# Shaping a nanobody against an Enterococcus MazF protein

The target is a protein from an Enterococcus toxin-antitoxin system of the MazF family.

Target sequence: MIRQNDVLILYIPFNDAAGRGKMRPALFVQRTHSGVKVFRITSKYATKSAKIQKRYYKIKDWKEAGLNKPSWIDIGESASFDLENFSPKKIGTLSTNDINSLAEFIEKYTG

Starting binder, a 124-residue nanobody: QLQLVESGGGLVQAGGSLRLSCTASGRVLSAGWFRQGPGKEREFVASINLFLGSTYYADSVKGRFTISRDNAKNTLYLQMNSLKSEDTAVYYCAKGRGLAWDPENTGVDNVAVWGKGTRVTVSS

Computed backbone of the complex, before any changes:
């Protein structure tokens, strides 16, 4: 059972190609009525504008979270996915350190 | 450290209403209410997350209870309508860790700070 703070791989099929798609890492934020809400995870920080970078939380324990390189959580953009149309795979869970630090980051960003 | 202070508990007849308040000494984004009835374990009642814009309710209170928040006063409310004898409990305000809570994860493990509790007694 996937839970809040799990790190997922989202398989999003290409629009016009049966059986093909892209795998994207994401943080499970909360369950919705018909699916899940996630924050996107990316390793591409340095090429973003300063404005975008301010909403990116740097994951401290990214190996423990199941990621293979330094990665950031974009808290400024959430996405919702219908569970009937895709099957997320869990690859890890945020460490306790990252769960606490992310909460502090969100509080500071919204303040 | 953050402090949570509940108020508004008391004795009420079945079918009646009460409004509980929880004043926080600082900003809280993930907040909720739990309750503990006589001889029972502490259970989830309702939650609100102001960053995510979500609210959740236990099935036993859905449609009767409403959680809300006044950001200017750092105050969380629980409006309890159509009260039943089984709603008798000590009600606790709680701050959640991170992005707590959702329907599949309403446990006490995600509580970072507890209030002291306020007693609600529903008489028949």

Numbering runs sequentially along each chain, without an antibody scheme. The site on the target combines a helix spanning I99 to T110, strands carrying V29, Q30, R31, K37 and F39, and loop residues such as Q4 and I75.

All structures and effects here are model predictions, untested by experiment. Each trial makes a mutation in the template, meaning the best design so far, and only improvements are carried forward.

## The binder's CDR3 near target Q4 and R31

Binder A100 hydrogen-bonds to target Q4 through its backbone. Does A100I make the nanobody a weaker binder?

Prediction: Yes, much weaker. The variant cannot be placed reliably on the target. A bulky, branched side chain may not fit this part of the loop.

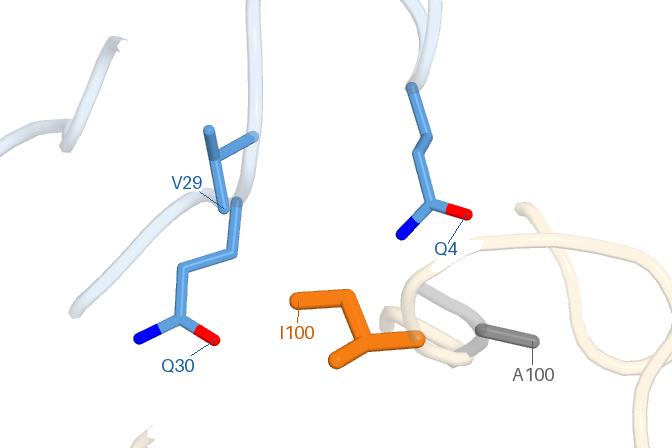
A100I beside target Q4, V29 and Q30, with the old side chain gray, the new one orange and target residues blue. Dashes in these pictures mark polar contacts in a single prediction; the discussion ignores those that don't recur across predictions.

Binder P103 has no consistent contact with the target. True or false: P103K would favor binding.

Prediction: False; binding would be about the same. The lysine grazes target R31. Binder W101 gains a backbone hydrogen bond to target Q30 while binder L99 stops packing against target Q4, changes that may offset each other.

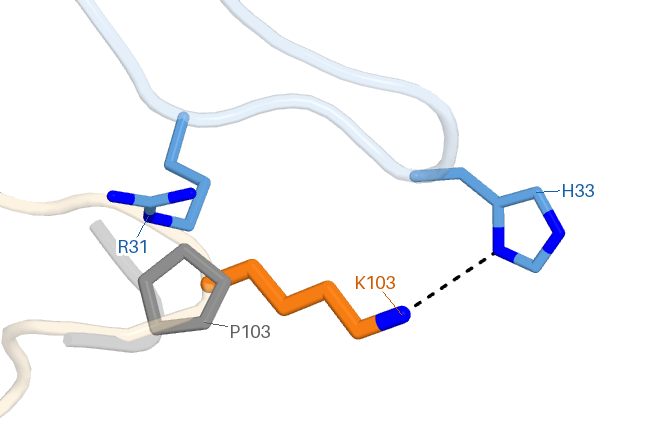
P103K with target R31 and H33.

Binder L99 rests against target Q4 and I106, and its backbone hydrogen-bonds to Q4. How would binding shift with L99S?

Prediction: It would likely weaken sharply. No dependable binding arrangement emerges. Small, polar serine probably cannot replace leucine's nonpolar bulk.

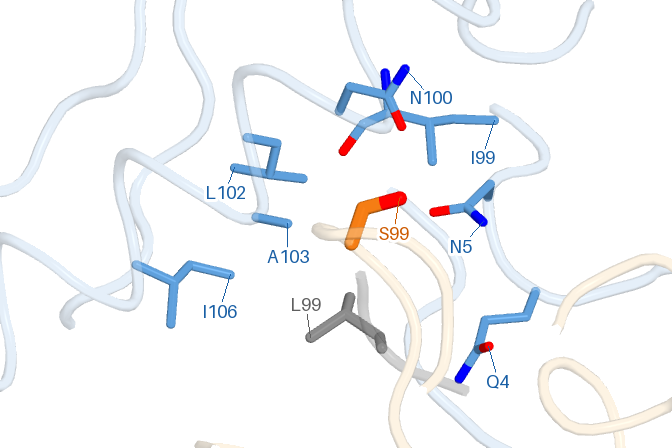
L99S laid onto the template's pose, with target Q4, N5, L102 and I106.

Binder W101 only brushes target Q4 and Q30. Is the W101H variant expected to keep, gain or lose binding?

Prediction: Likely to lose a great deal. Its position on the target becomes uncertain. Such light contacts do not explain the loss, though tryptophan might support the loop's shape.

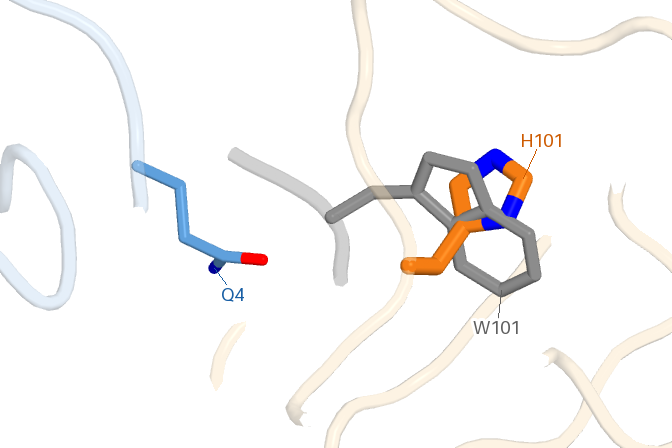
W101H beside target Q4.

## Polar contacts around the site

Binder Y56 hydrogen-bonds to target Q30 and to the backbone of target R31. Does Y56T weaken binding?

Prediction: No, binding is roughly unchanged. Threonine makes no lasting contact with the target, which suggests that the tyrosine's hydrogen bonds add little over bonds to water.

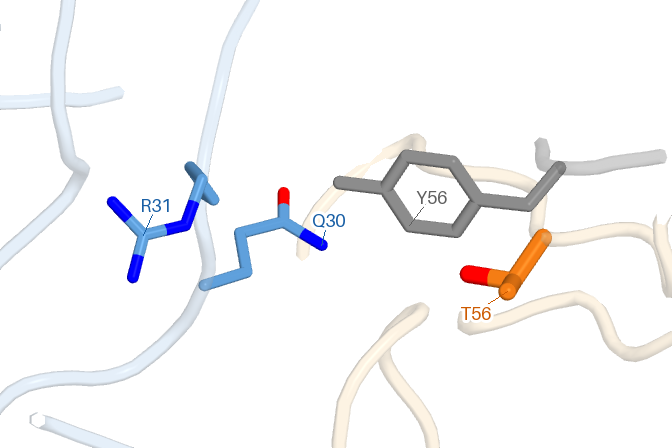
Y56T with target Q30 and R31.

Binder R27, in CDR1, skims target E107, T110 and G111. True or false: R27E would favor binding.

Prediction: False; it would strongly disfavor binding. No convincing complex forms. Reversing the charge may introduce repulsion from target E107 and the nearby end of the chain.

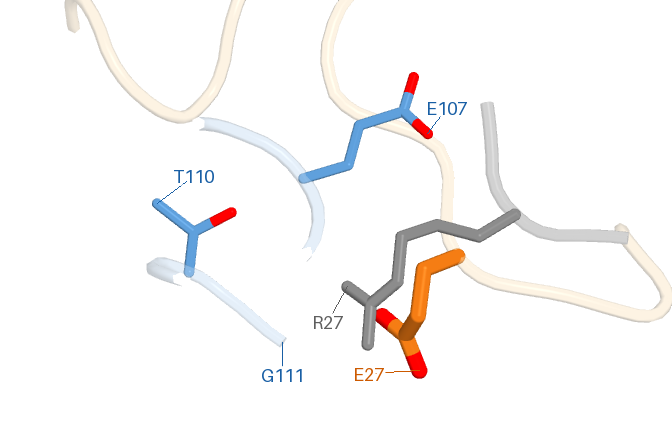
R27E near target E107, T110 and G111.

The template still has A100, with its backbone hydrogen bond to target Q4. How would binding shift with A100G?

Prediction: It would probably strengthen greatly, and A100G enters the template. Glycine hardly meets target Q4, and binder L99 loses its own backbone bond to that residue. However, binder F51 now packs against target Y109, and binder L52 against target F39. Together with A100I, this suggests that less bulk or a freer backbone lets the nanobody settle better elsewhere.

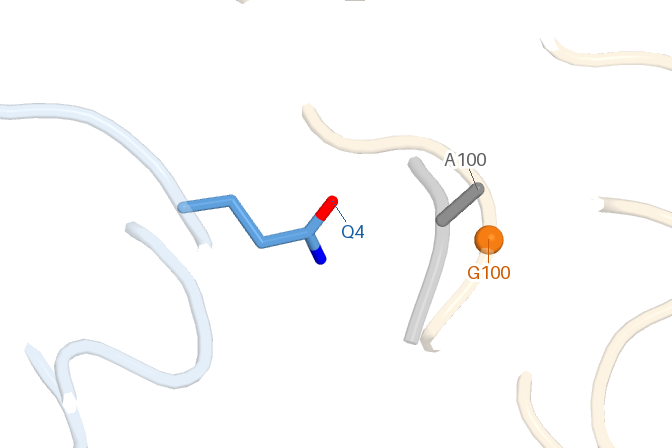
A100G beside target Q4.

## The target helix and neighboring strands

Binder L29 lies against target A103, I106 and E107, with a backbone hydrogen bond to E107. Should L29N keep, gain or lose binding?

Prediction: Likely to lose binding. Asparagine retains only the packing against E107, and binder R27 loses a hydrogen bond to target T110. New hydrogen bonds from binder Y56 and N105 to target Q30 and Q4, respectively, apparently cannot repay the lost hydrophobic contact.

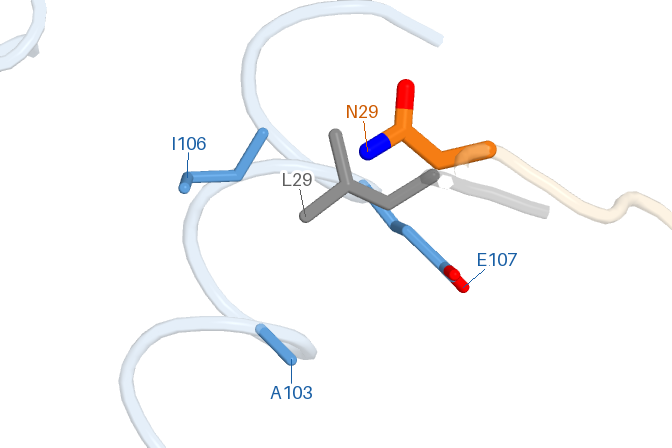
L29N with target A103, I106 and E107.

Binder F51 nestles among target F39, I75, I106, Y109 and T110. Does F51E make a weaker binder?

Prediction: Yes, far weaker. Glutamate keeps contact with I106 alone. This largely hydrophobic patch probably offers a charged group little in exchange for shedding water.

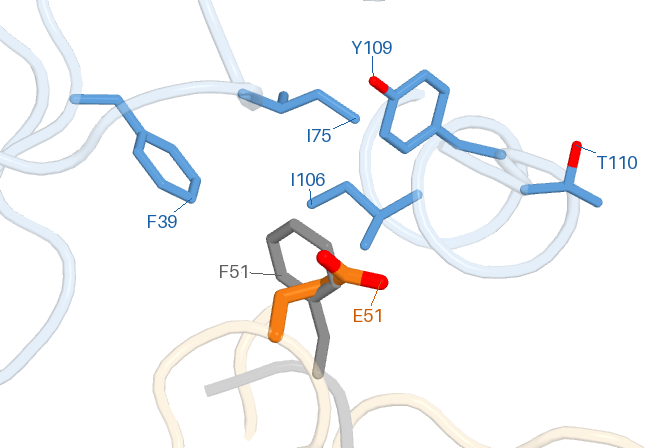
F51E with target F39, I75, I106, Y109 and T110.

Binder E104 packs against target R31 and forms a salt bridge with it. True or false: E104D would favor binding.

Prediction: True, and E104D joins A100G in the template. Aspartate keeps the salt bridge without the packing, and binder R27 loses its hydrogen bond to target T110. The contacts do not explain the gain, although a shorter side chain may cost less to hold still.

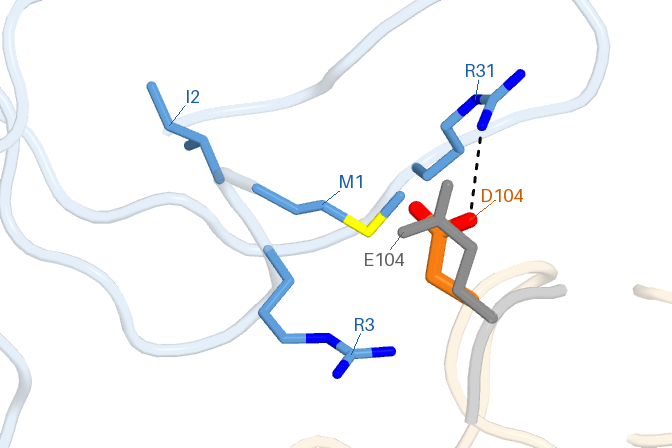
E104D with target M1, I2, R3 and R31.

Binder L52 leans on target F39. How would binding respond to L52Q?

Prediction: It would likely weaken greatly. Glutamine just grazes target K37, and neighboring binder F51 loses its packing against target I75 and Y109. Leucine seems both to cover nonpolar surface and to help seat that ring.

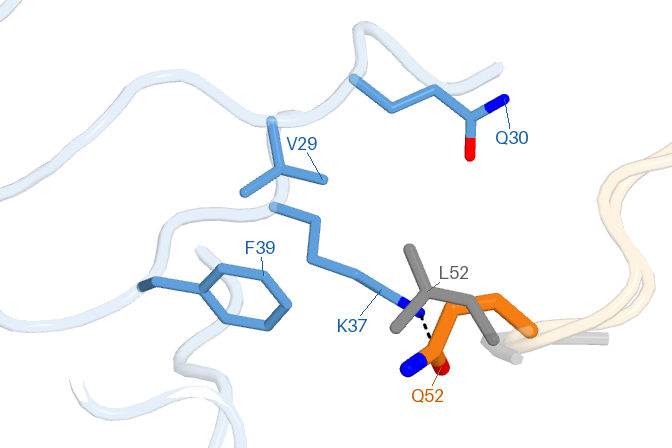
L52Q with target V29, Q30, K37 and F39.

In the template, binder F51 still contacts target F39, I75, I106, Y109 and T110. Is F51K expected to keep, gain or lose binding?

Prediction: Likely to lose binding. Lysine packs only against I106. Binder L52 picks up target V29 and Q30, while binder R27 trades packing against target G111 for a hydrogen bond to the backbone of target E107. With either charge faring poorly, the patch appears to prefer a large hydrophobic group.

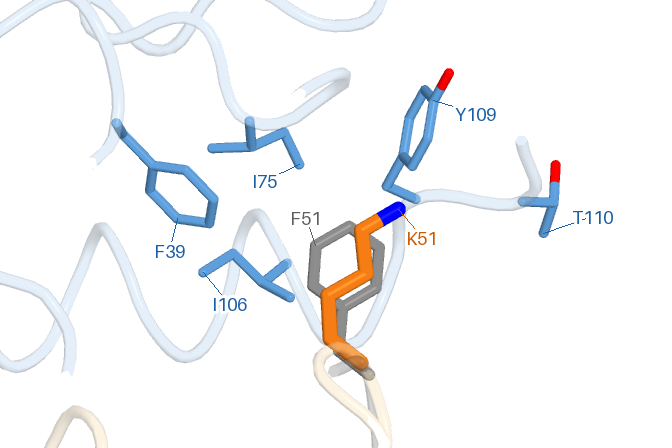
F51K with target F39, I75, I106, Y109 and T110.

## Along the binder's CDR3

Binder D104 forms a salt bridge with target R31. Does D104Y weaken binding?

Prediction: Yes, it is weaker. Tyrosine lies against target M1, R3 and R31 and hydrogen-bonds to R31, but binder D102 loses its bond to that arginine's backbone and binder P103 its packing there. A compact acid probably suits this spot better than a broad, neutral ring.

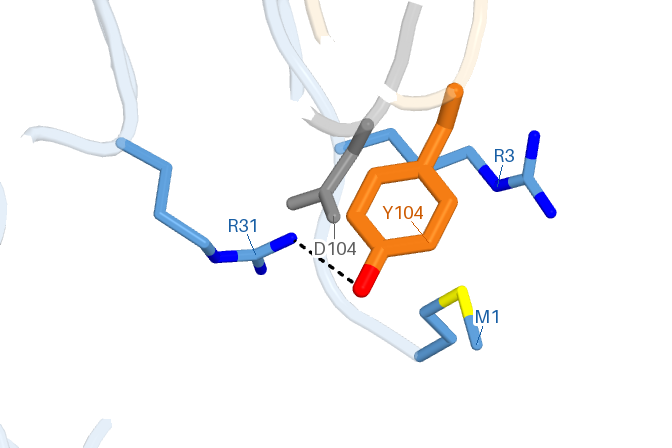
D104Y with target M1, R3 and R31.

Binder G98 lightly touches target I99, N100 and A103. True or false: G98R would favor binding.

Prediction: False; it would disfavor binding heavily. Arginine packs against target I99 and hydrogen-bonds to target N100, but binder L29 loses its backbone bond to target E107. Making room for the long side chain may shift the nanobody along the helix.

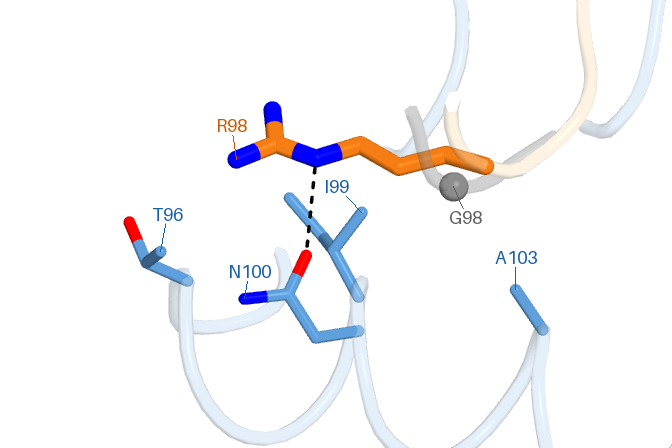
G98R with target T96, I99, N100 and A103.

## The target strand at Q30 and R31

Binder S54 hydrogen-bonds to target Q30. How would binding shift with S54T?

Prediction: It would probably strengthen, so S54T is added to the template. Threonine preserves the hydrogen bond and also packs against target K37. Its extra methyl group plausibly adds contact while leaving the hydroxyl in place.

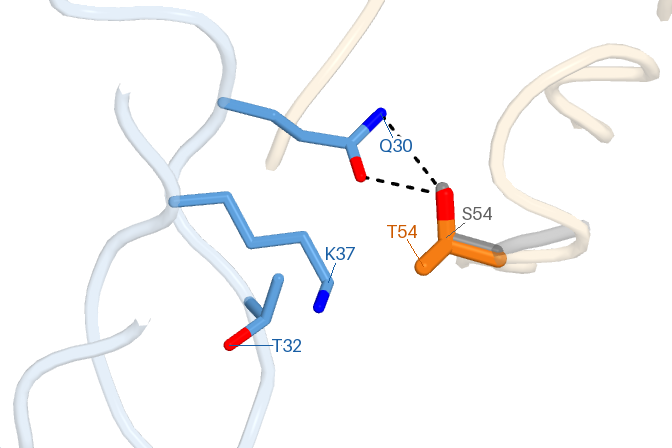
S54T with target Q30, T32 and K37.

Binder T54 now engages both target Q30 and K37. Should T54A keep, gain or lose binding?

Prediction: Likely to lose substantially. Alanine touches Q30 but gives up the hydrogen bond and the K37 contact. Binder L52 gains packing against target V29 and Q30, while binder D102 and D104 lose contacts with target R31. The hydroxyl shared by serine and threonine may help align the binder on this strand.

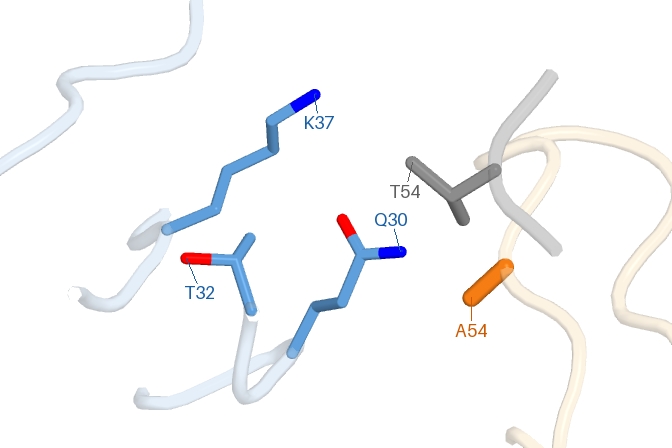
T54A with target Q30, T32 and K37.

In this template, binder P103 rests against target R31. Does P103D make a weaker binder?

Prediction: No, binding is about the same, and the template keeps proline. Aspartate retains the packing, adds a backbone-to-backbone hydrogen bond with R31 and bonds to the backbone of target H33. Binder L52 gains contact with target K37, and binder Y56 with target Q30 and R31. The contacts do not explain why no gain follows, but as with P103K, the position seems tolerant.

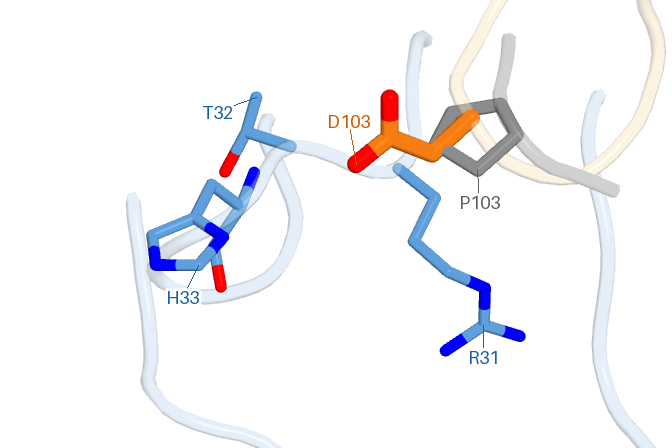
P103D with target R31, T32 and H33.

## The whole interface

The best design carries S54T/A100G/E104D. It is predicted to bind far better than the starting nanobody, with a confidently modelled interface.

Final sequence: QLQLVESGGGLVQAGGSLRLSCTASGRVLSAGWFRQGPGKEREFVASINLFLGTTYYADSVKGRFTISRDNAKNTLYLQMNSLKSEDTAVYYCAKGRGLGWDPDNTGVDNVAVWGKGTRVTVSS

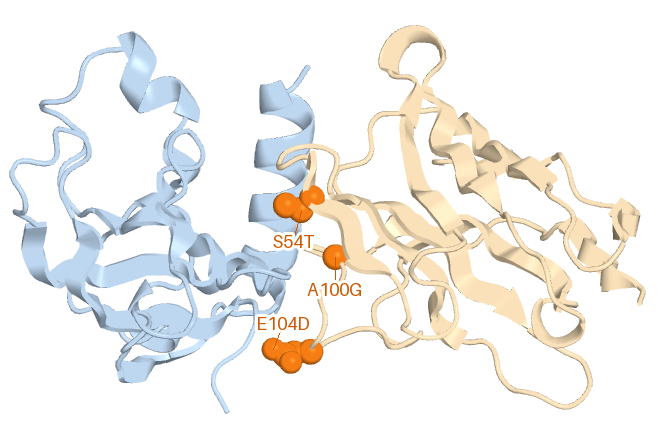
The final complex, with the target pale blue, the binder pale orange and side chains that differ from the start as orange spheres.

The predictions favor a hydrophobic center: binder F51 against target F39, I75, I106 and Y109, supported by leucines. Binder L52 covers target F39, binder L29 lies along the helix, and binder L99 meets target Q4 and V29. Every polar or charged replacement tried at these positions lowers predicted binding.

Around that center, they favor compact polar partners: threonine at binder position 54 for target Q30 and K37, and aspartate at binder position 104 for target R31. Binder K95 pairs with target E107 and binder D102 contacts target R31, though no trial probes either. Binder positions 56 and 103 tolerate the substitutions tried.

The predictions argue against bulk at binder positions 98 and 100, where glycine does best, and against placing an acid at binder position 27, swapping binder W101 for histidine or removing the hydroxyl of binder T54. They favor side chains that preserve the fit of their neighbors over those that simply touch more of the target.